The surface this binder covers is a patchwork of helices and loops, where nonpolar side chains lie among lysines, glutamates and other polar groups. It belongs to a bacterial mannosyl-glycoprotein endo-beta-N-acetylglucosamidase-like domain-containing protein.

Target sequence, possibly a single domain: MKYLYILISFFALLPLSASQTKLTDFTVDMIPKQISISVKKNRFFSLIVAPVQKVHLEFIEKYLRIKNDMQNNTNLVEIQTLKEYYNIKTDLELLYALKPHPQSIVLAQAAMESAWGTSRFFREANNIFGMWSSNPKEPRIAAGIKRKGIKTIWLKKFKTLEASIRSYYRLMAKGKSYKAFRKTRYETDDVHLIVKKLDKYSEIGDLYGKQLSHVIRFNELTKYDK

Starting design, an 88-residue minibinder: DERERLFRELRRVFYEGRPSPERLRRLLRILKRMAEENLSREDADDEELIRLITLFKEVARALRSGDPDSPDIRRAFDDYESYIEANR

Structure prediction before any mutation:
């Protein structure tokens, strides 16, 4: 089965079923023509799962190290620096800010915000979550065609998908609207309880968490929560 | 049924109205109700939901940018409409 991949004479070829998907051939900037739902989702996961896992690991390792330092009363300068960065006073609030939520939530938000990686800002800017730019001195792209007399919305441009995911985690750690979300993701691993606290992330309010729960269940995304 | 009624209402507002901030606000209200209706089903379709949210985001972006005639709304609406018609 895995060696049928090699027998098709192309390095990245897959079985000749419908779609002819070559998972190693997908790139962020290109969508295959005549994309099926299955190929669209396969492309999305082939591009985004590894960056999400890598960044989550970076954040969980930092969280666990700082938590251990607090218990041992070591590394107090770094702990104080982090409290200043997040504008927080207590060790517990710092742990709320540092503990990353499970990958399934990140993957569901990424799918919803980028239309399974097909959005222009995903493809052209590595901008998974549609993050706006208010700083004209940073790399950015226009959200749409610039039109005379129309206010341009600018989106951040990232060098990598990983950079986009790191920026997303930092926003979720610092944003005033996500205080309840941070406390909840610290207190439980139940992703369906956690996403209920994202009611301020989207203009659809409390429906955002319900839609996230549905996407997580329907696509079995908790398999990525390790 | 309610899903068909909401889709007809969405189309009526989209095709009958002039480009205006008021039309965009009406579209957002209808799209929210459509998402609620979709999520109430045991067999909710996440491809439909993603298309609904994409259309919602394009309408919301157009409203914030003062561009009620944004071509991105038409593109997102045509994609949603085509998906629904192909999956009736």
């Amino acid at each position: 089965m895995k060696y049928l991949y090699i027998l098709i004479s192309f390095f990245a070829l897959l079985p000749l079923s419908a779609s002819q998907t070559k998972l190693t051939d997908f790139t962020v900037d290109m969508i295959p023509k005549q994309i099926s739902i299955s190929v669209k989702k396969n492309r999305f996961f082939s591009l985004i799962v590894a960056p999400v896992q890598k960044v989550h690991l970076e954040f969980i390792e930092k969280y666990l190290r700082i938590k251990n330092d607090m218990q041992n009363n070591t590394n107090l300068v770094e702990i104080q620096t982090l409290k200043e960065y997040y504008n927080i006073k207590t060790d517990l609030e710092l742990l709320y800010a540092l503990k990353p939520h499970p990958q399934s939530i990140v993957l569901a938000q990424a799918a919803m915000e980028s239309a399974w990686g097909t959005s222009r800002f995903f493809r052209e800017a590595n901008n998974i979550f549609g993050m706006w730019s208010s700083n004209p001195k940073e790399p950015r792209i226009a959200a749409g065609i610039k039109r005379k007399g129309i206010k341009t919305i600018w989106l951040k441009k990232f060098k990598t998908l990983e950079a986009s995911i790191r920026s997303y985690y930092r926003l979720m750690a610092k944003g005033k609207s996500y205080k309840a979300f941070r406390k909840t993701r610290y207190e439980t691993d139940d992703v369906h309880l956690i996403v209920k606290k994202l009611d301020k992330y989207s203009e659809i309010g409390d429906l955002y968490g319900k839609q996230l729960s549905h996407v997580i269940r329907f696509n079995e995304l908790t398999k990525y929560d390790k | 049924d309610e899903r068909e009624r909401l889709f007809r209402e969405l189309r009526r507002v989209f095709y009958e109205g002039r480009p205006s901030p008021e039309r965009l606000r009406r579209l957002l209200r209808i799209l929210k109700r459509m998402a609620e209706e979709n999520l109430s089903r045991e067999d909710a379709d996440d491809e439909e939901l993603i298309r609904l949210i994409t259309l919602f985001k394009e309408v919301a972006r157009a409203l914030r940018s003062g561009d009620p005639d944004s071509p991105d709304i038409r593109r997102a609406f045509d994609d949603y409409e085509s998906y629904i018609e192909a999956n009736r």

The binder meets the target mainly through helix 3, with help from helix 2 and nearby loops. Each round compares one binder mutation with the baseline, the best design so far, and only an improvement is carried forward. However plausible they look, the structures and binding effects are computed, not measured.

## Round 1: E47→Q

Would the E47→Q variant, altered in helix 3, bind the target more weakly than the baseline, or more strongly?

Prediction: More weakly, most likely. The binder's E47 rests against target I37 and forms a salt bridge with target K40. Glutamine keeps the I37 contact but offers K40 only a hydrogen bond. The two side chains are similar in shape, so the missing negative charge is the likely cause.

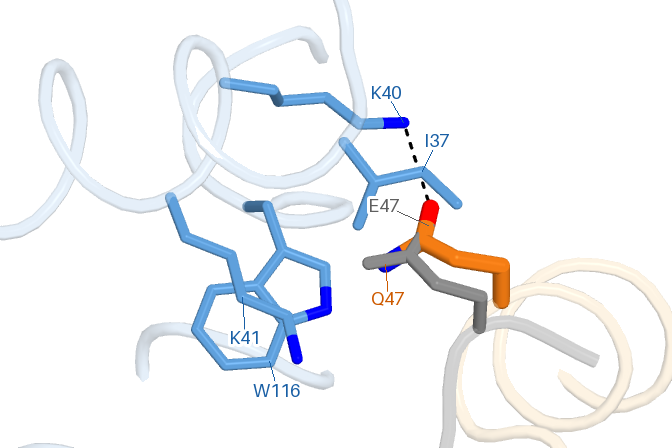
E47→Q beside target I37, K40, K41 and W116, with the old side chain gray, the new one orange and target residues blue. Dashes in these pictures mark polar contacts in a single prediction; the discussion ignores those that don't recur across predictions.

## Round 2: D46→K

Is the D46→K variant, changed one position earlier, a weaker or stronger partner for the target?

Prediction: Much weaker, it appears. D46 engages three target residues, pairing with the charge of K41, touching F218 and hydrogen bonding to N219. With lysine here, the binder cannot be placed reliably on the target. A longer, positive side chain probably both loses the salt bridge and repels K41.

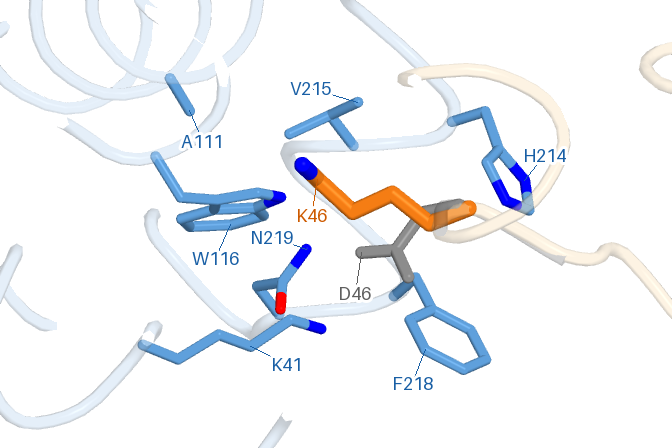
D46→K in superimposed designs, near target K41, F218 and N219.

## Round 3: F56→W

Should we expect F56→W, in the middle of helix 3, to keep, gain or lose binding?

Prediction: Likely to keep it. F56 lies against target E203 and I204. Tryptophan retains only I204, and elsewhere binder K32 loses touch with target L207. The larger ring seems to be accommodated without adding anything, so F56 stays.

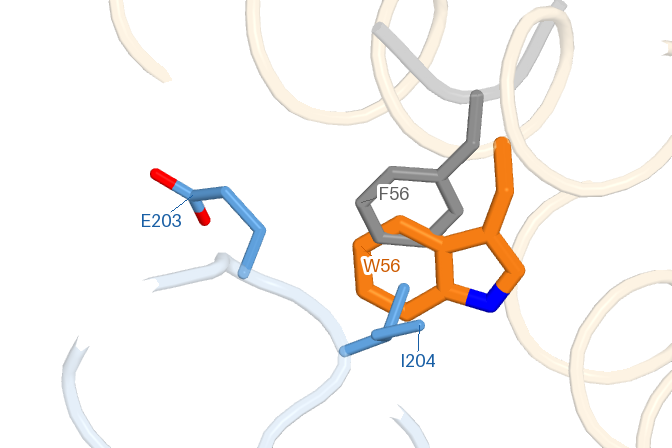
F56→W beside target E203 and I204.

## Round 4: K57→R

Is K57→R, also in helix 3, an upgrade?

Prediction: No, more of a sidegrade. K57 forms a salt bridge with target E113 and a hydrogen bond to the backbone of target M112. Arginine, also positive, preserves the bridge and gives up the hydrogen bond at no apparent cost.

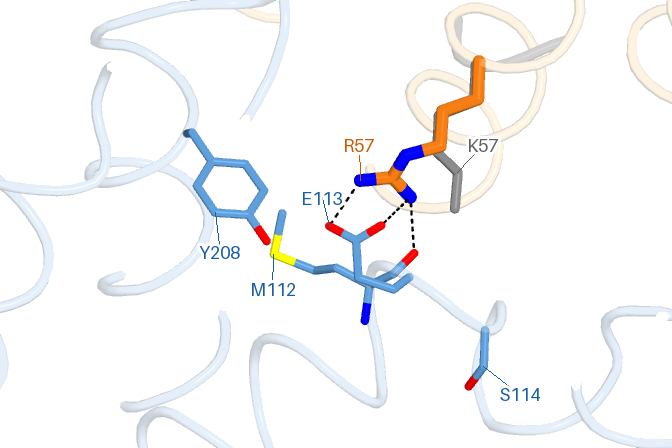
K57→R near target M112, E113, S114 and Y208.

## Round 5: F56→I

Is binding to the target lower or higher after F56→I?

Prediction: Neither; essentially the same. Like tryptophan, isoleucine stays against target I204 and loses contact with target E203. This suggests that a branched hydrocarbon can serve here as well as an aromatic ring.

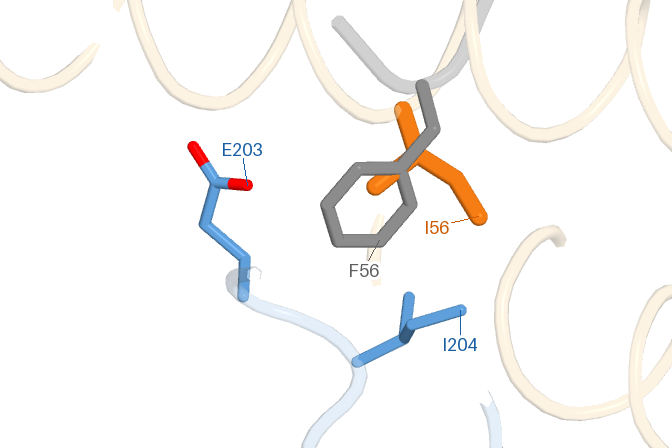
F56→I beside target E203 and I204.

## Round 6: E47→K

Which label fits E47→K: beneficial, detrimental or neutral?

Prediction: Strongly detrimental. Glutamate sits against target I37 and pairs with target K40, whereas the lysine variant has no dependable bound arrangement. Together with round 1, this suggests a charge preference opposite K40: negative is favored, neutral is worse and positive is far worse.

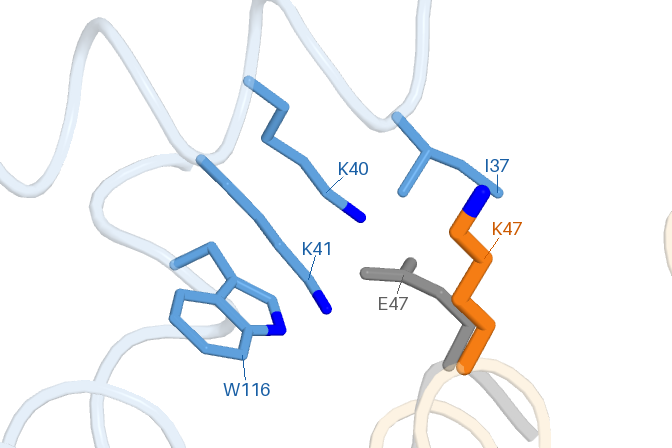
E47→K in superimposed designs, near target I37, K40, K41 and W116.

## Round 7: A60→V

Would A60→V, farther along helix 3, make binding weaker than the baseline's, or stronger?

Prediction: Much stronger, most likely. Alanine only grazes target E203, while valine's two extra carbons let it settle against that residue. Even glutamate has a hydrocarbon stem that can meet a nonpolar neighbor. Binder I53 also gains contact with target M112, so the benefit may reflect a closer fit along the helix. A60→V enters the baseline.

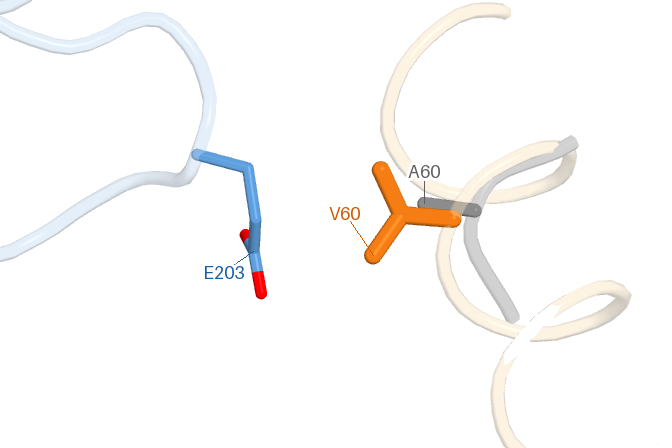
A60→V beside target E203.

## Round 8: D72→E

Does D72→E, in helix 4, make the binder a weaker or stronger partner?

Prediction: Apparently neither. D72 just brushes target A143 and G144, and the longer glutamate finds no lasting contact. The charge is unchanged, and there seems to be little to lose at this fringe of the interface.

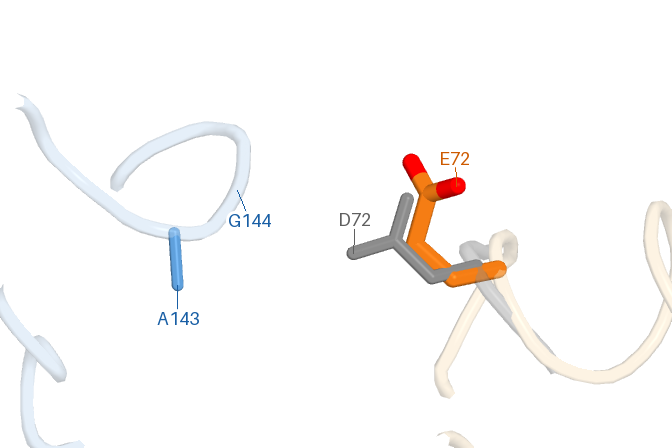
D72→E near target A143 and G144.

## Round 9: R8→D

Is the R8→D variant, with a charge reversed in helix 1, expected to keep, gain or lose binding?

Prediction: Likely to keep it. Neither residue makes sustained contact with the target. That probably explains why a reversal is tolerated here, unlike those at binder positions 46 and 47.

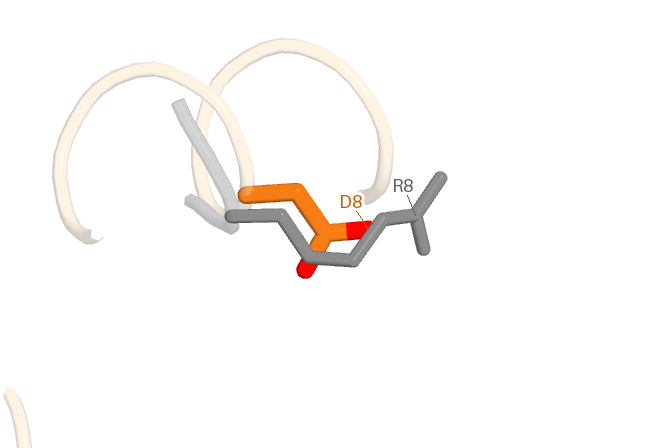
R8→D, with no target residue close enough to draw.

## Round 10: F56→Y

Is F56→Y, which adds a hydroxyl to the ring, an upgrade?

Prediction: No, a large downgrade. Tyrosine touches target E203 and I204 as phenylalanine does, and binder E47 even gains a hydrogen bond to target W116. These contacts do not explain the loss. Size alone is an unlikely cause, since tryptophan is tolerated, although that comparison predates V60. The hydroxyl may be poorly accommodated at this spot.

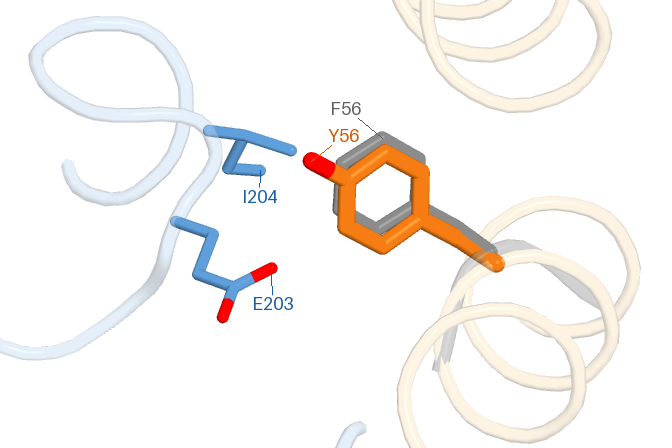
F56→Y beside target E203 and I204.

## Round 11: K57→N

Is binding lower or higher after K57→N?

Prediction: Higher. In the current baseline, K57 makes both a salt bridge with target E113 and a hydrogen bond to its backbone. The shorter, neutral asparagine hardly reaches E113. Binder E47 gains a hydrogen bond to target W116, but that also happens in round 10, so the contacts give no clear explanation. Perhaps the salt bridge does not repay the cost of confining a long, charged side chain. K57→N joins A60→V in the baseline.

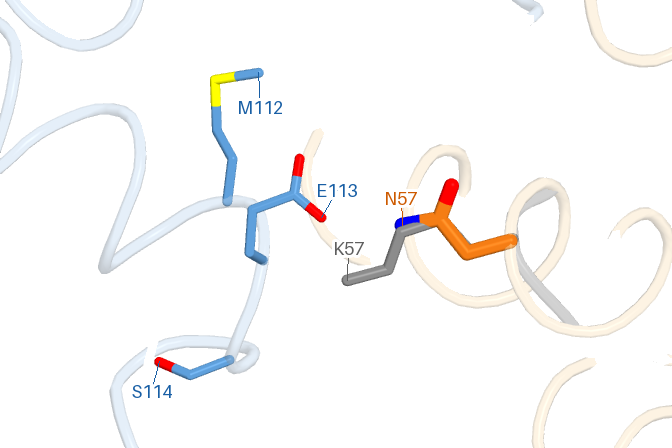
K57→N near target M112, E113 and S114.

## Round 12: E16→G

Would you call E16→G, in helix 1, beneficial, detrimental or neutral?

Prediction: Neutral. Position 16 has no persistent contact with the target before or after the mutation. Glycine can loosen a helix, but no such penalty shows in the predicted binding.

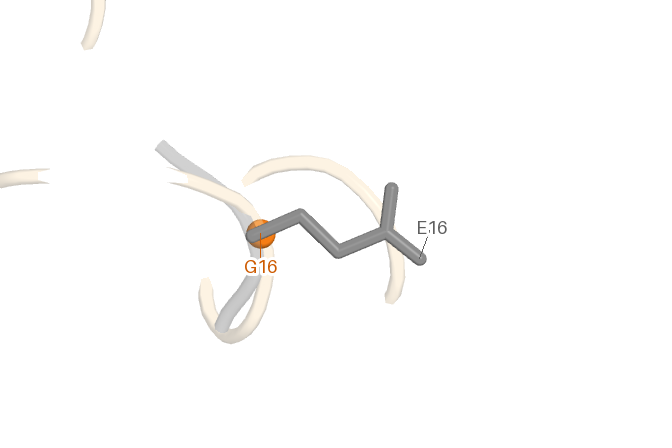
E16→G, with no target residue near enough to show.

## Round 13: D69→A

Would the D69→A variant, altered in the loop after helix 3, bind more weakly or more strongly than the baseline?

Prediction: Probably neither; roughly equal. D69 uses its backbone to hydrogen bond with target R147, and alanine does the same. The acidic side chain therefore appears dispensable.

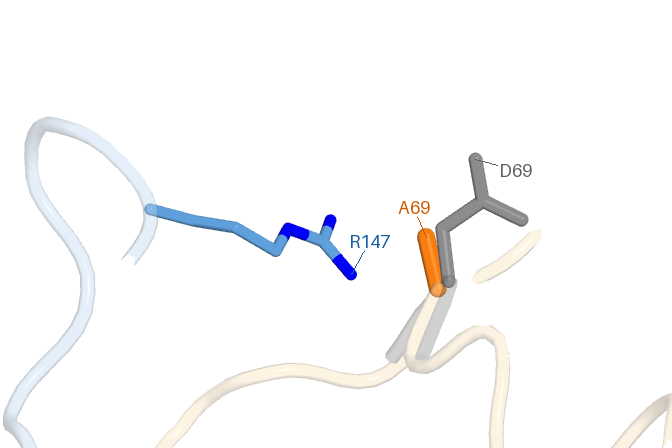
D69→A beside target R147.

## Round 14: L39→G

Is the L39→G variant, changed in helix 2, a weaker or stronger partner for the target?

Prediction: Far weaker, it appears. L39 nestles against K210, Q211 and H214 on a target helix. Glycine holds none of these contacts, and the binder sits differently on the target. Leucine's bulk probably helps anchor the binder, though glycine's flexibility may also contribute to the loss.

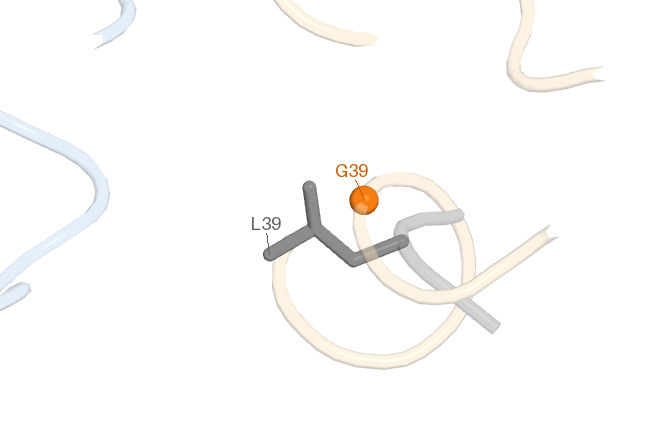
L39→G in superimposed designs, with no target residue drawn.

## Round 15: D72→E

With N57 now in the baseline, should D72→E keep, gain or lose binding?

Prediction: Likely to keep it. As in round 8, the faint contact with target A143 and G144 disappears. Binder N57 picks up a hydrogen bond to target E113 with no evident net benefit, and D72 stays.

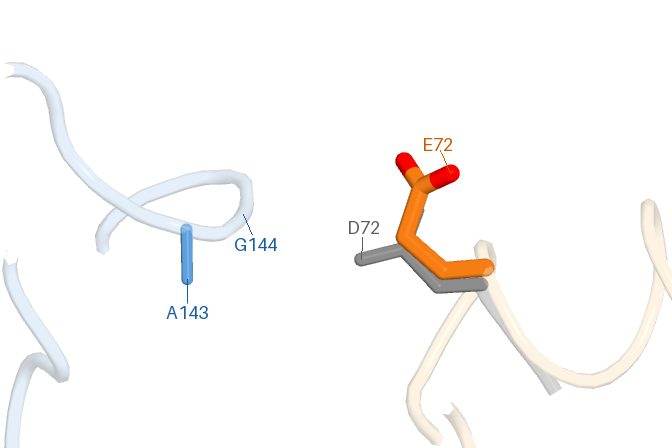
D72→E alongside target A143 and G144.

## Round 16: S65→M

Is S65→M, at the end of helix 3, an upgrade?

Prediction: No, a severe downgrade. S65 lies against target I153 and shares a backbone-to-backbone hydrogen bond with target K151. Methionine trades these for contacts with target W132, A143 and L155. Elsewhere, binder A44 loses its backbone hydrogen bond to target H214, and binder R61 parts from I153. The longer side chain may push the helix out of place, costing more than its new contacts return.

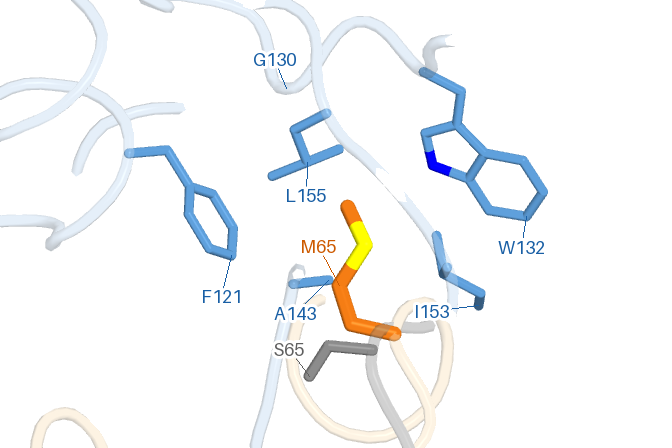
S65→M in superimposed designs, near target W132, A143, I153 and L155.

## What this target wants

The best design overall carries A60→V and K57→N, and it is predicted to bind far better than the start, with a confidently modelled interface.

Final sequence: DERERLFRELRRVFYEGRPSPERLRRLLRILKRMAEENLSREDADDEELIRLITLFNEVVRALRSGDPDSPDIRRAFDDYESYIEANR

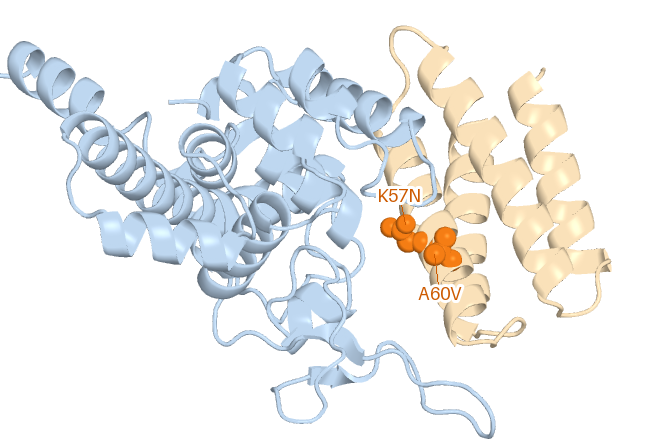
The final complex, with the target pale blue, the binder pale orange and the side chains from A60→V and K57→N as orange spheres.

The predictions favor a helix 3 with an acidic start and a nonpolar face. Binder D46 and E47 pair with target K41 and K40. Valine is much preferred to alanine at binder position 60, against target E203, while position 56 accepts phenylalanine, tryptophan or isoleucine against target I204. At position 57, short, neutral asparagine is favored over lysine despite the lost salt bridge. On either side of this stretch, the binder appears to need a bulky nonpolar residue such as L39 and a small one such as S65.

Binder L49, I50 and I53 add nonpolar contacts, and binder R64 and D67 form salt bridges with target E203 and R147, but no round tests them. The mutations tried at binder positions 8, 16, 69 and 72 make little predicted difference.

The predictions argue against lysine at binder position 46 or 47, removing the charge at 47, tyrosine at 56, glycine at 39 and a long side chain such as methionine at 65.